Scientist: The target is a tRNA/rRNA methyltransferase SpoU type domain-containing protein from Saprospirales, possibly just one domain of it.

Target sequence: MPKDPNRPLSFHDLRPRPAERQAEIRTDRFPIALLLDRLVDPGNLGLLFRLADAARLQEIILWQTPMDEPGRKTRRIARSTVPIVPFRHLQTEAELAALTDEYSLVALEYTNRSIPYTEFQPTGPVLLLAGNEQEGLSPLLLDAAEASIHLPMYGLNSSLNVACAASVAVYDLLGKFRT

Starting minibinder: MITEERARRLLEFQRGNFPPFIRAVRRFARANKGNPEAEELAAELRVLSLEILRALREAADALREAR

Folding the sequences together gives this model.
Amino acid sequence: MPKDPNRPLSFHDLRPRPAERQAEIRTDRFPIALLLDRLVDPGNLGLLFRLADAARLQEIILWQTPMDEPGRKTRRIARSTVPIVPFRHLQTEAELAALTDEYSLVALEYTNRSIPYTEFQPTGPVLLLAGNEQEGLSPLLLDAAEASIHLPMYGLNSSLNVACAASVAVYDLLGKFRT
Amino acid sequence: MITEERARRLLEFQRGNFPPFIRAVRRFARANKGNPEAEELAAELRVLSLEILRALREAADALREAR
């Protein structure tokens, strides 16, 4: 009867849930969404789709991206999550304005006004803004954000991959909403 | 005699007012859900608020580049 508590769970232990449960998960999502500002790296996009599925995020918003659809590399890295995670492409200032009705915009960016991610307390649905790998978030998005949050860096490297940083910030936010 | 510094102060003032204003617009829209005039006004105010921020940023950037 007793099993090894340290036995790693396999793919077969964690395989996809029944279809009825899958339909529920597709529609019952935490009030956290992720906006990806001009994200160009297919690898990062793939990782972020996996994050969005794992965290049951409301949606991914592809903001002013160069691609209409996730490509082959993105789909490979994302595994089966691209058809599961809701996403939409947005381009215009009017579309951004509509998002401010749906979400509080929170920039994931180290700025003069940013606070450590653990100190931010959500008051409603959050749209977390993640920036371009080289340029960060555009000035319009930074100006429109209600708050800016950052991950404190304790090592010698001054930067962290955007998918890694988003994963940390997202799971911290999940903890705050689950209570 | 407008300078980049003065333009950026105006930008920071408007940026500081943007979140509370958008929250007020959101509350107004929620309180008047189903009223098409109120919904249209709220949509217009959200767009205008972003346009003001963008215009102020662009003005400040233009003054920096002129130096």

Colleague: All structures and binding effects here are computed, not measured.

Scientist: The first variant pairs R26Y with L50N. Binder Arg26, in helix 1, hydrogen-bonds to the backbone of target Thr100, Asp101 and Tyr103, while Leu50, in helix 2, rests on target Leu96 and Ala97. What happens?

Colleague: Predicted affinity falls sharply against the parent, meaning the best design so far. No reliable binding pose emerges. Tyrosine probably cannot reproduce arginine's hydrogen bonds, and asparagine is polar for a nonpolar patch, but the two effects cannot be separated.

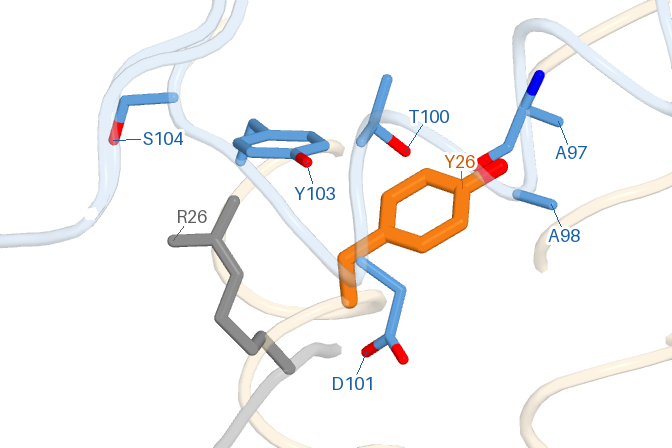
R26Y overlaid on the parent's pose near target Thr100, Asp101 and Tyr103, with the old side chain gray, the new one orange and target residues blue. Only one of the repeated predictions is pictured each time, with dashes for its possible hydrogen bonds; only those that persist from model to model count as bonds in the text.

Scientist: What about F18L with L50S? Binder Phe18, in helix 1, touches target Ala144, and Leu50 covers target Leu96 and Ala97.

Colleague: The calculation strongly disfavors the pair and cannot place the binder with confidence. Both side chains shrink, so lost nonpolar contact is plausible, especially with a small, polar serine.

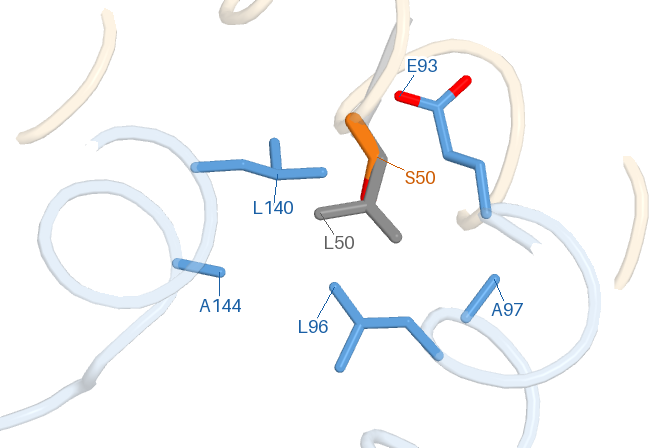
L50S overlaid on the parent's pose, with target Leu96, Ala97 and Leu140.

Scientist: Binder Arg46, in helix 2, lies against target Ala97 and forms a salt bridge with target Asp101. How does R46E fare?

Colleague: Predicted affinity is far lower, and the pose becomes uncertain. The charge reversal would put a carboxylate beside target Asp101, likely turning attraction into repulsion.

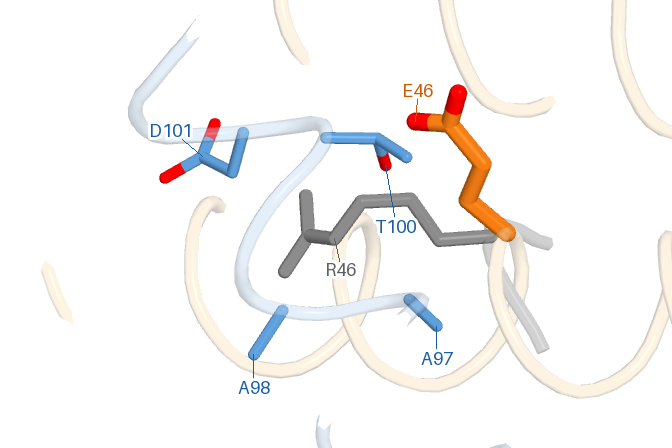
R46E overlaid on the parent's pose, with target Ala97 and Asp101.

Scientist: And L53R? Binder Leu53, in helix 2, contacts target Asp143.

Colleague: Predicted affinity decreases steeply, with no dependable pose. A neighboring aspartate might seem to invite arginine, but target Leu140 and Ala144 are also close. I infer that the spot is too nonpolar or too cramped for a long, charged side chain.

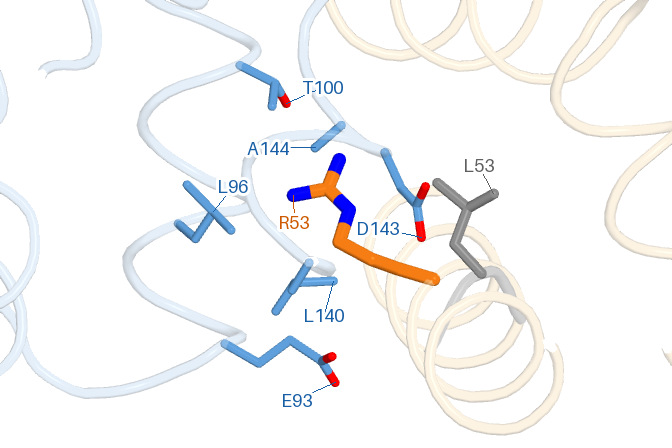
L53R overlaid on the parent's pose, with target Leu140, Asp143 and Ala144.

Scientist: What does L50F do where the binder's leucine meets target Leu96 and Ala97?

Colleague: Predicted affinity rises, and this variant becomes the parent. Phe50 keeps those contacts and also reaches target Glu93, Thr100, Leu140 and Ala144. The larger ring apparently fills a mostly nonpolar hollow between the target's helices that leucine only partly covers.

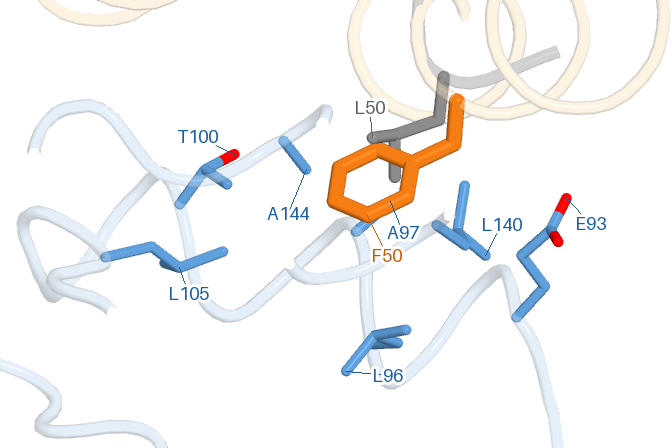
L50F with target Glu93, Leu96, Ala97, Thr100, Leu140 and Ala144.

Scientist: Consider R15G with R54F. Binder Arg15, in helix 1, touches target Asp143 and the like-charged Arg113. Binder Arg54, in helix 2, has a salt bridge to target Glu93.

Colleague: This variant is heavily disfavored by the calculation and has no trustworthy pose. Phenylalanine cannot keep the salt bridge, and glycine tends to destabilize helices. Either could be responsible.

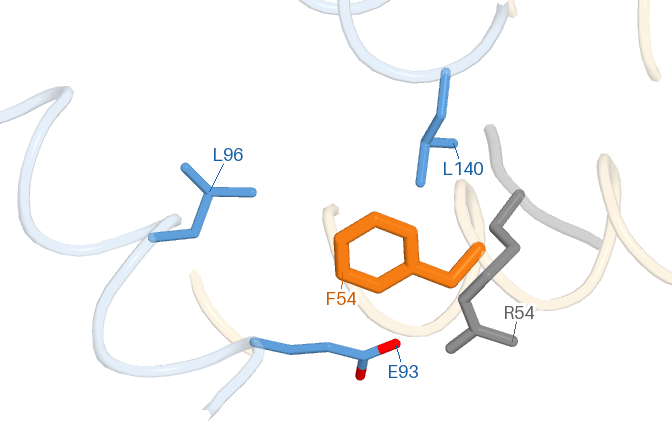
R54F with target Glu93, Leu96 and Leu140.

Scientist: Suppose we combine R15A and R26A. Binder Arg15 sits against target Arg113 and Asp143, and Arg26 bonds to the backbone of target Thr100 and Tyr103.

Colleague: Predicted affinity is much lower, and the binder's placement is unresolved. Alanine suits a helix, so missing contacts are a likelier cause than lost helicity. The Arg26 hydrogen bonds are a suspect, though that substitution is not isolated.

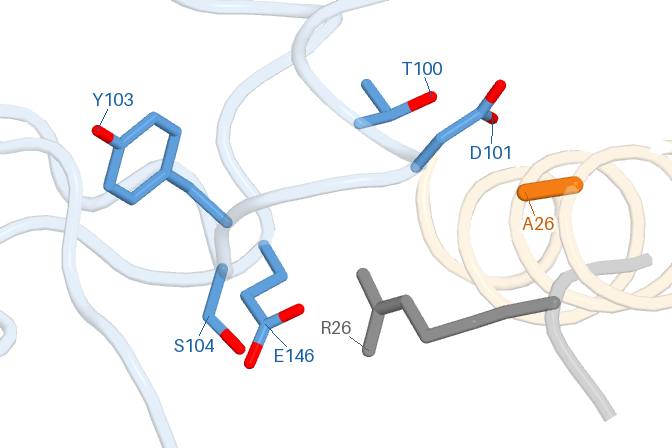
R26A with target Thr100, Asp101, Tyr103 and Glu146.

Scientist: How about R26T with R57H? Binder Arg26 makes those same backbone bonds. Binder Arg57, in helix 2, leans on target Pro139 and forms a salt bridge with target Asp143.

Colleague: Predicted affinity decreases. Thr26 only grazes target Thr100, while His57 still touches target Pro139 and hydrogen-bonds to Asp143. Elsewhere, binder Arg15 moves from target Arg113 into a salt bridge with Asp143, binder Leu53 gains target Leu140, and binder Arg30 loses its backbone bond to target Asp101. The gains apparently do not make up for what the shorter side chains give up.

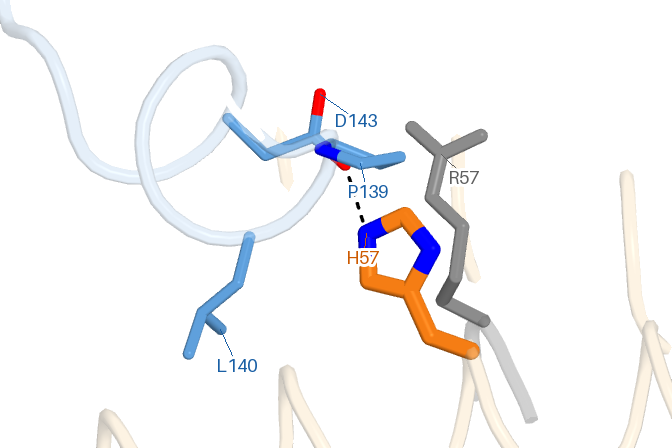
R57H with target Pro139, Leu140 and Asp143.

Scientist: What comes of F18I with A43S? Binder Phe18 touches target Ala144, whereas Ala43, in helix 2, has no consistent target contact.

Colleague: The calculation favors this pair, and both substitutions carry forward. Neither new residue holds a steady contact. Binder Gln14, Arg23 and Arg26 now lie against target Asp143, Glu146 and Asp101, respectively, while binder Arg15 loses target Asp143 and binder Pro19 slips from target Glu146. Helix 1 may settle differently, but the contacts do not clearly explain the gain or credit either substitution.

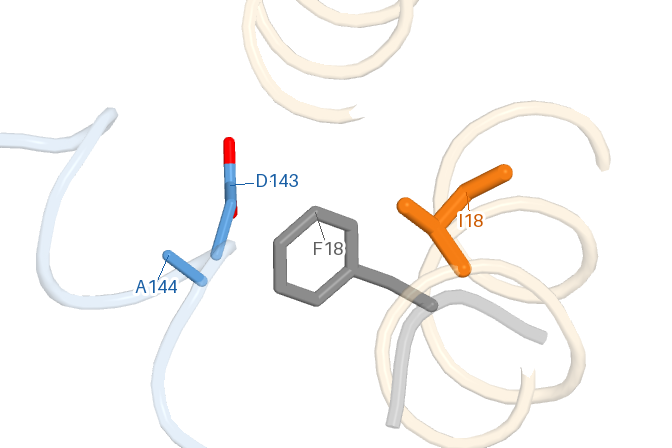
F18I with target Asp143 and Ala144.

Scientist: Take R26Q with R54Q. Binder Arg26 now bonds to the backbone of target Thr100 and Tyr103, touches Asp101, hydrogen-bonds to Ser104 and forms a salt bridge with Glu146. Binder Arg54 pairs with target Glu93.

Colleague: Predicted affinity falls a long way, and no convincing pose remains. Glutamine can hydrogen-bond but is shorter and neutral, so the likely cost is lost reach and charge at one or both positions.

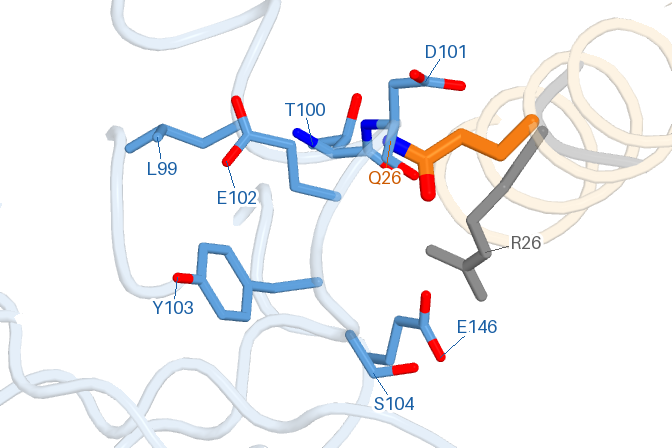
R26Q overlaid on the parent's pose, with target Thr100, Tyr103, Ser104 and Glu146.

Scientist: And R46K with R54I? Binder Arg46 contacts target Ala97 and pairs with Asp101, while Arg54 pairs with target Glu93.

Colleague: Here predicted affinity is far lower, with the pose in doubt. Lysine keeps the charge but lacks arginine's flat hydrogen-bonding group, and isoleucine cannot form a salt bridge. Every variant lacking Arg54 fares badly, yet each carries another substitution, so lysine at 46 cannot be judged separately.

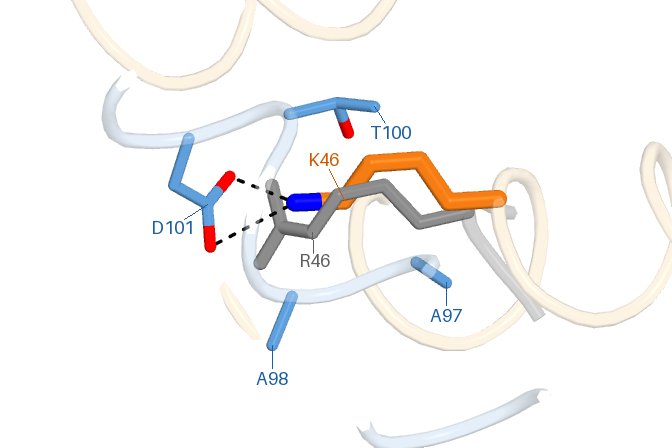
R46K with target Ala97, Thr100 and Asp101.

Scientist: Binder Phe50 sits among target Leu96, Ala97, Thr100, Leu140 and Ala144. What does F50M give?

Colleague: A large decrease in predicted affinity, and no well-defined pose. Methionine is nonpolar too, but its slim, flexible chain probably fills the hollow less well than a rigid ring.

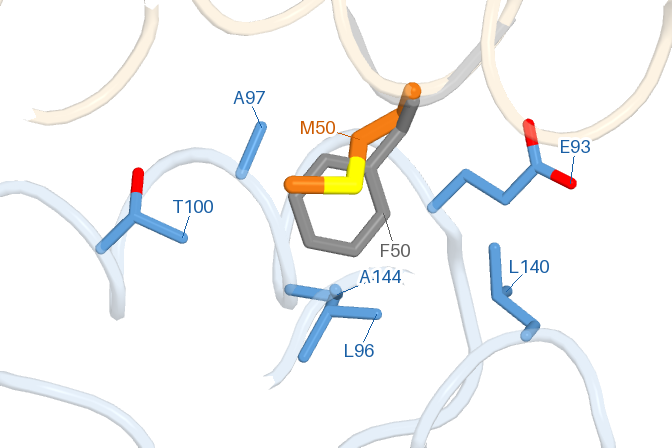
F50M with target Leu96, Ala97, Thr100, Leu140 and Ala144.

Scientist: F50L restores the starting residue against that same patch. How does it compare with the parent?

Colleague: It is strongly disfavored by the calculation, with no reliable placement. Leucine supports a pose in the starting design but not alongside Ile18 and Ser43, so the present parent seems to depend on the ring's broader coverage.

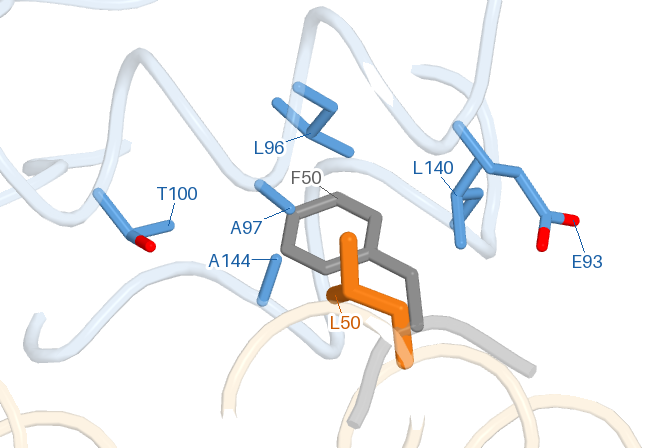
F50L with target Leu96, Ala97, Leu140 and Ala144.

Scientist: Binder Glu12, in helix 1, makes no lasting target contact. What is the effect of E12M?

Colleague: Predicted affinity falls markedly. Met12 has no steady contact either. Binder Arg15 trades target Arg113 for a salt bridge with Asp143, binder Pro19 gains target Ala145, and binder Gln14 loses target Asp143. These shifts do not explain so large a loss. Perhaps the glutamate helps stabilize its own arginine-rich helix.

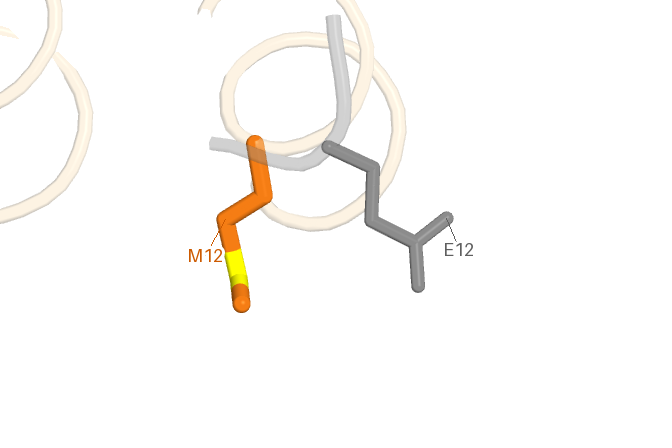
E12M with the parent laid onto the new pose and no target residue near enough to draw.

Scientist: What about P19F with F50W? Binder Pro19, in helix 1, only brushes target Asp143, Ala144, Ala145 and Glu146. Binder Phe50 occupies the hollow by target Leu96 and Leu140.

Colleague: Predicted affinity decreases greatly, and the pose is uncertain. Tryptophan may overfill the hollow, or phenylalanine at 19 may crowd the target or reshape helix 1.

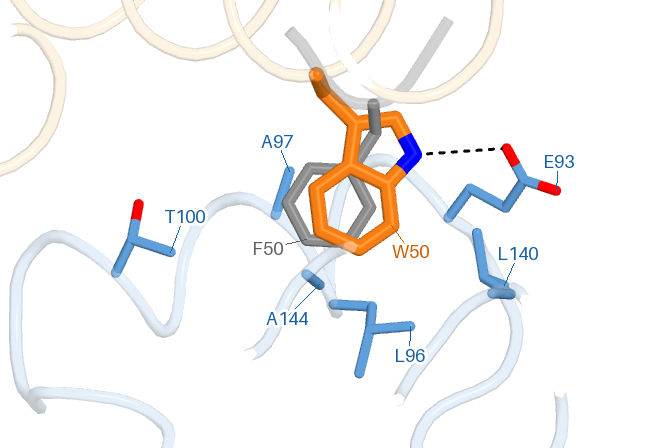
F50W with target Leu96, Ala97, Thr100, Leu140 and Ala144.

Scientist: Then R15Q with E51R? Binder Arg15 lies against the like-charged target Arg113, and Glu51, in helix 2, has no stable target contact in this parent.

Colleague: Predicted affinity is higher, and both substitutions are kept. Gln15 still touches target Arg113, presumably without the repulsion. Arg51 makes only glancing contact with target Glu93, but a positive charge may suit that acidic neighborhood. Either or both could account for the gain.

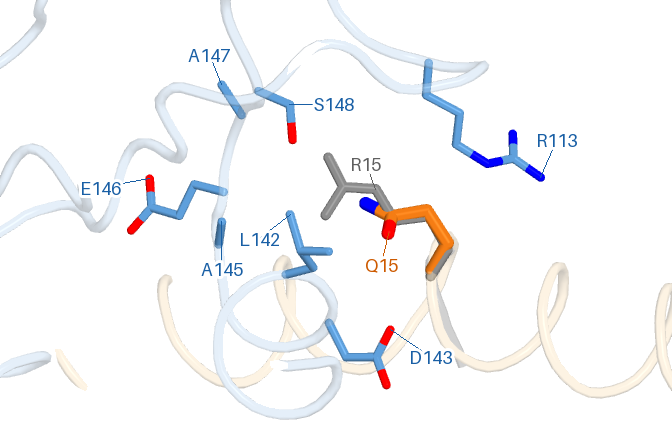
R15Q with target Arg113, Asp143 and Glu146.

Scientist: Which design is best overall?

Colleague: That last variant, carrying R15Q, F18I, A43S, L50F and E51R. Its predicted affinity is far higher than the starting design's, and its interface is modelled with confidence.

Final sequence: MITEERARRLLEFQQGNIPPFIRAVRRFARANKGNPEAEELASELRVLSFRILRALREAADALREAR

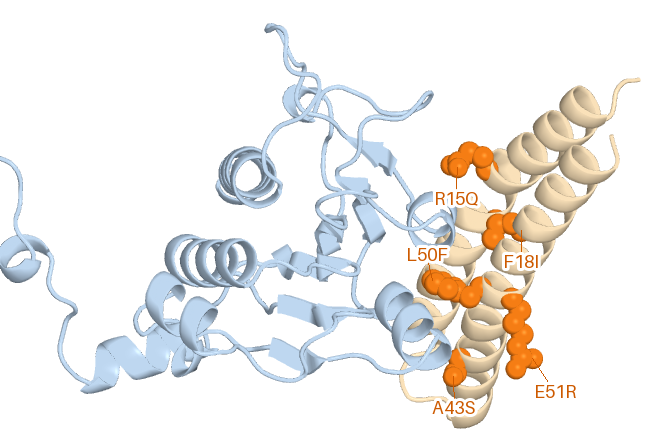
The final complex, with the target pale blue, the binder pale orange and side chains that differ from the start as orange spheres.

Scientist: So what does this target want from a binder?

Colleague: The predictions favor a nonpolar core ringed by arginines. The clearest preference is phenylalanine at binder position 50, over target Leu96, Ala97, Leu140 and Ala144. Beside it, binder Leu53 covers target Leu140, Asp143 and Ala144, while binder Ile22 and Val47 meet target Thr100 and Ala94.

Around that core, binder Arg46 pairs with target Asp101, Arg54 with target Glu93 and Arg57 with target Asp143. Binder Arg26 reaches the target backbone at Thr100 and Tyr103, along with Ser104 and Glu146. Support for Arg26, Arg54 and Arg57 comes from contacts and paired substitutions, so it is less direct. Near target Arg113, neutral glutamine at binder 15 appears suitable, together with arginine at 51.

The predictions argue against leucine or methionine at binder 50, glutamate at 46 and arginine at 53. They also favor keeping binder Glu12, even though it has no steady contact with the target.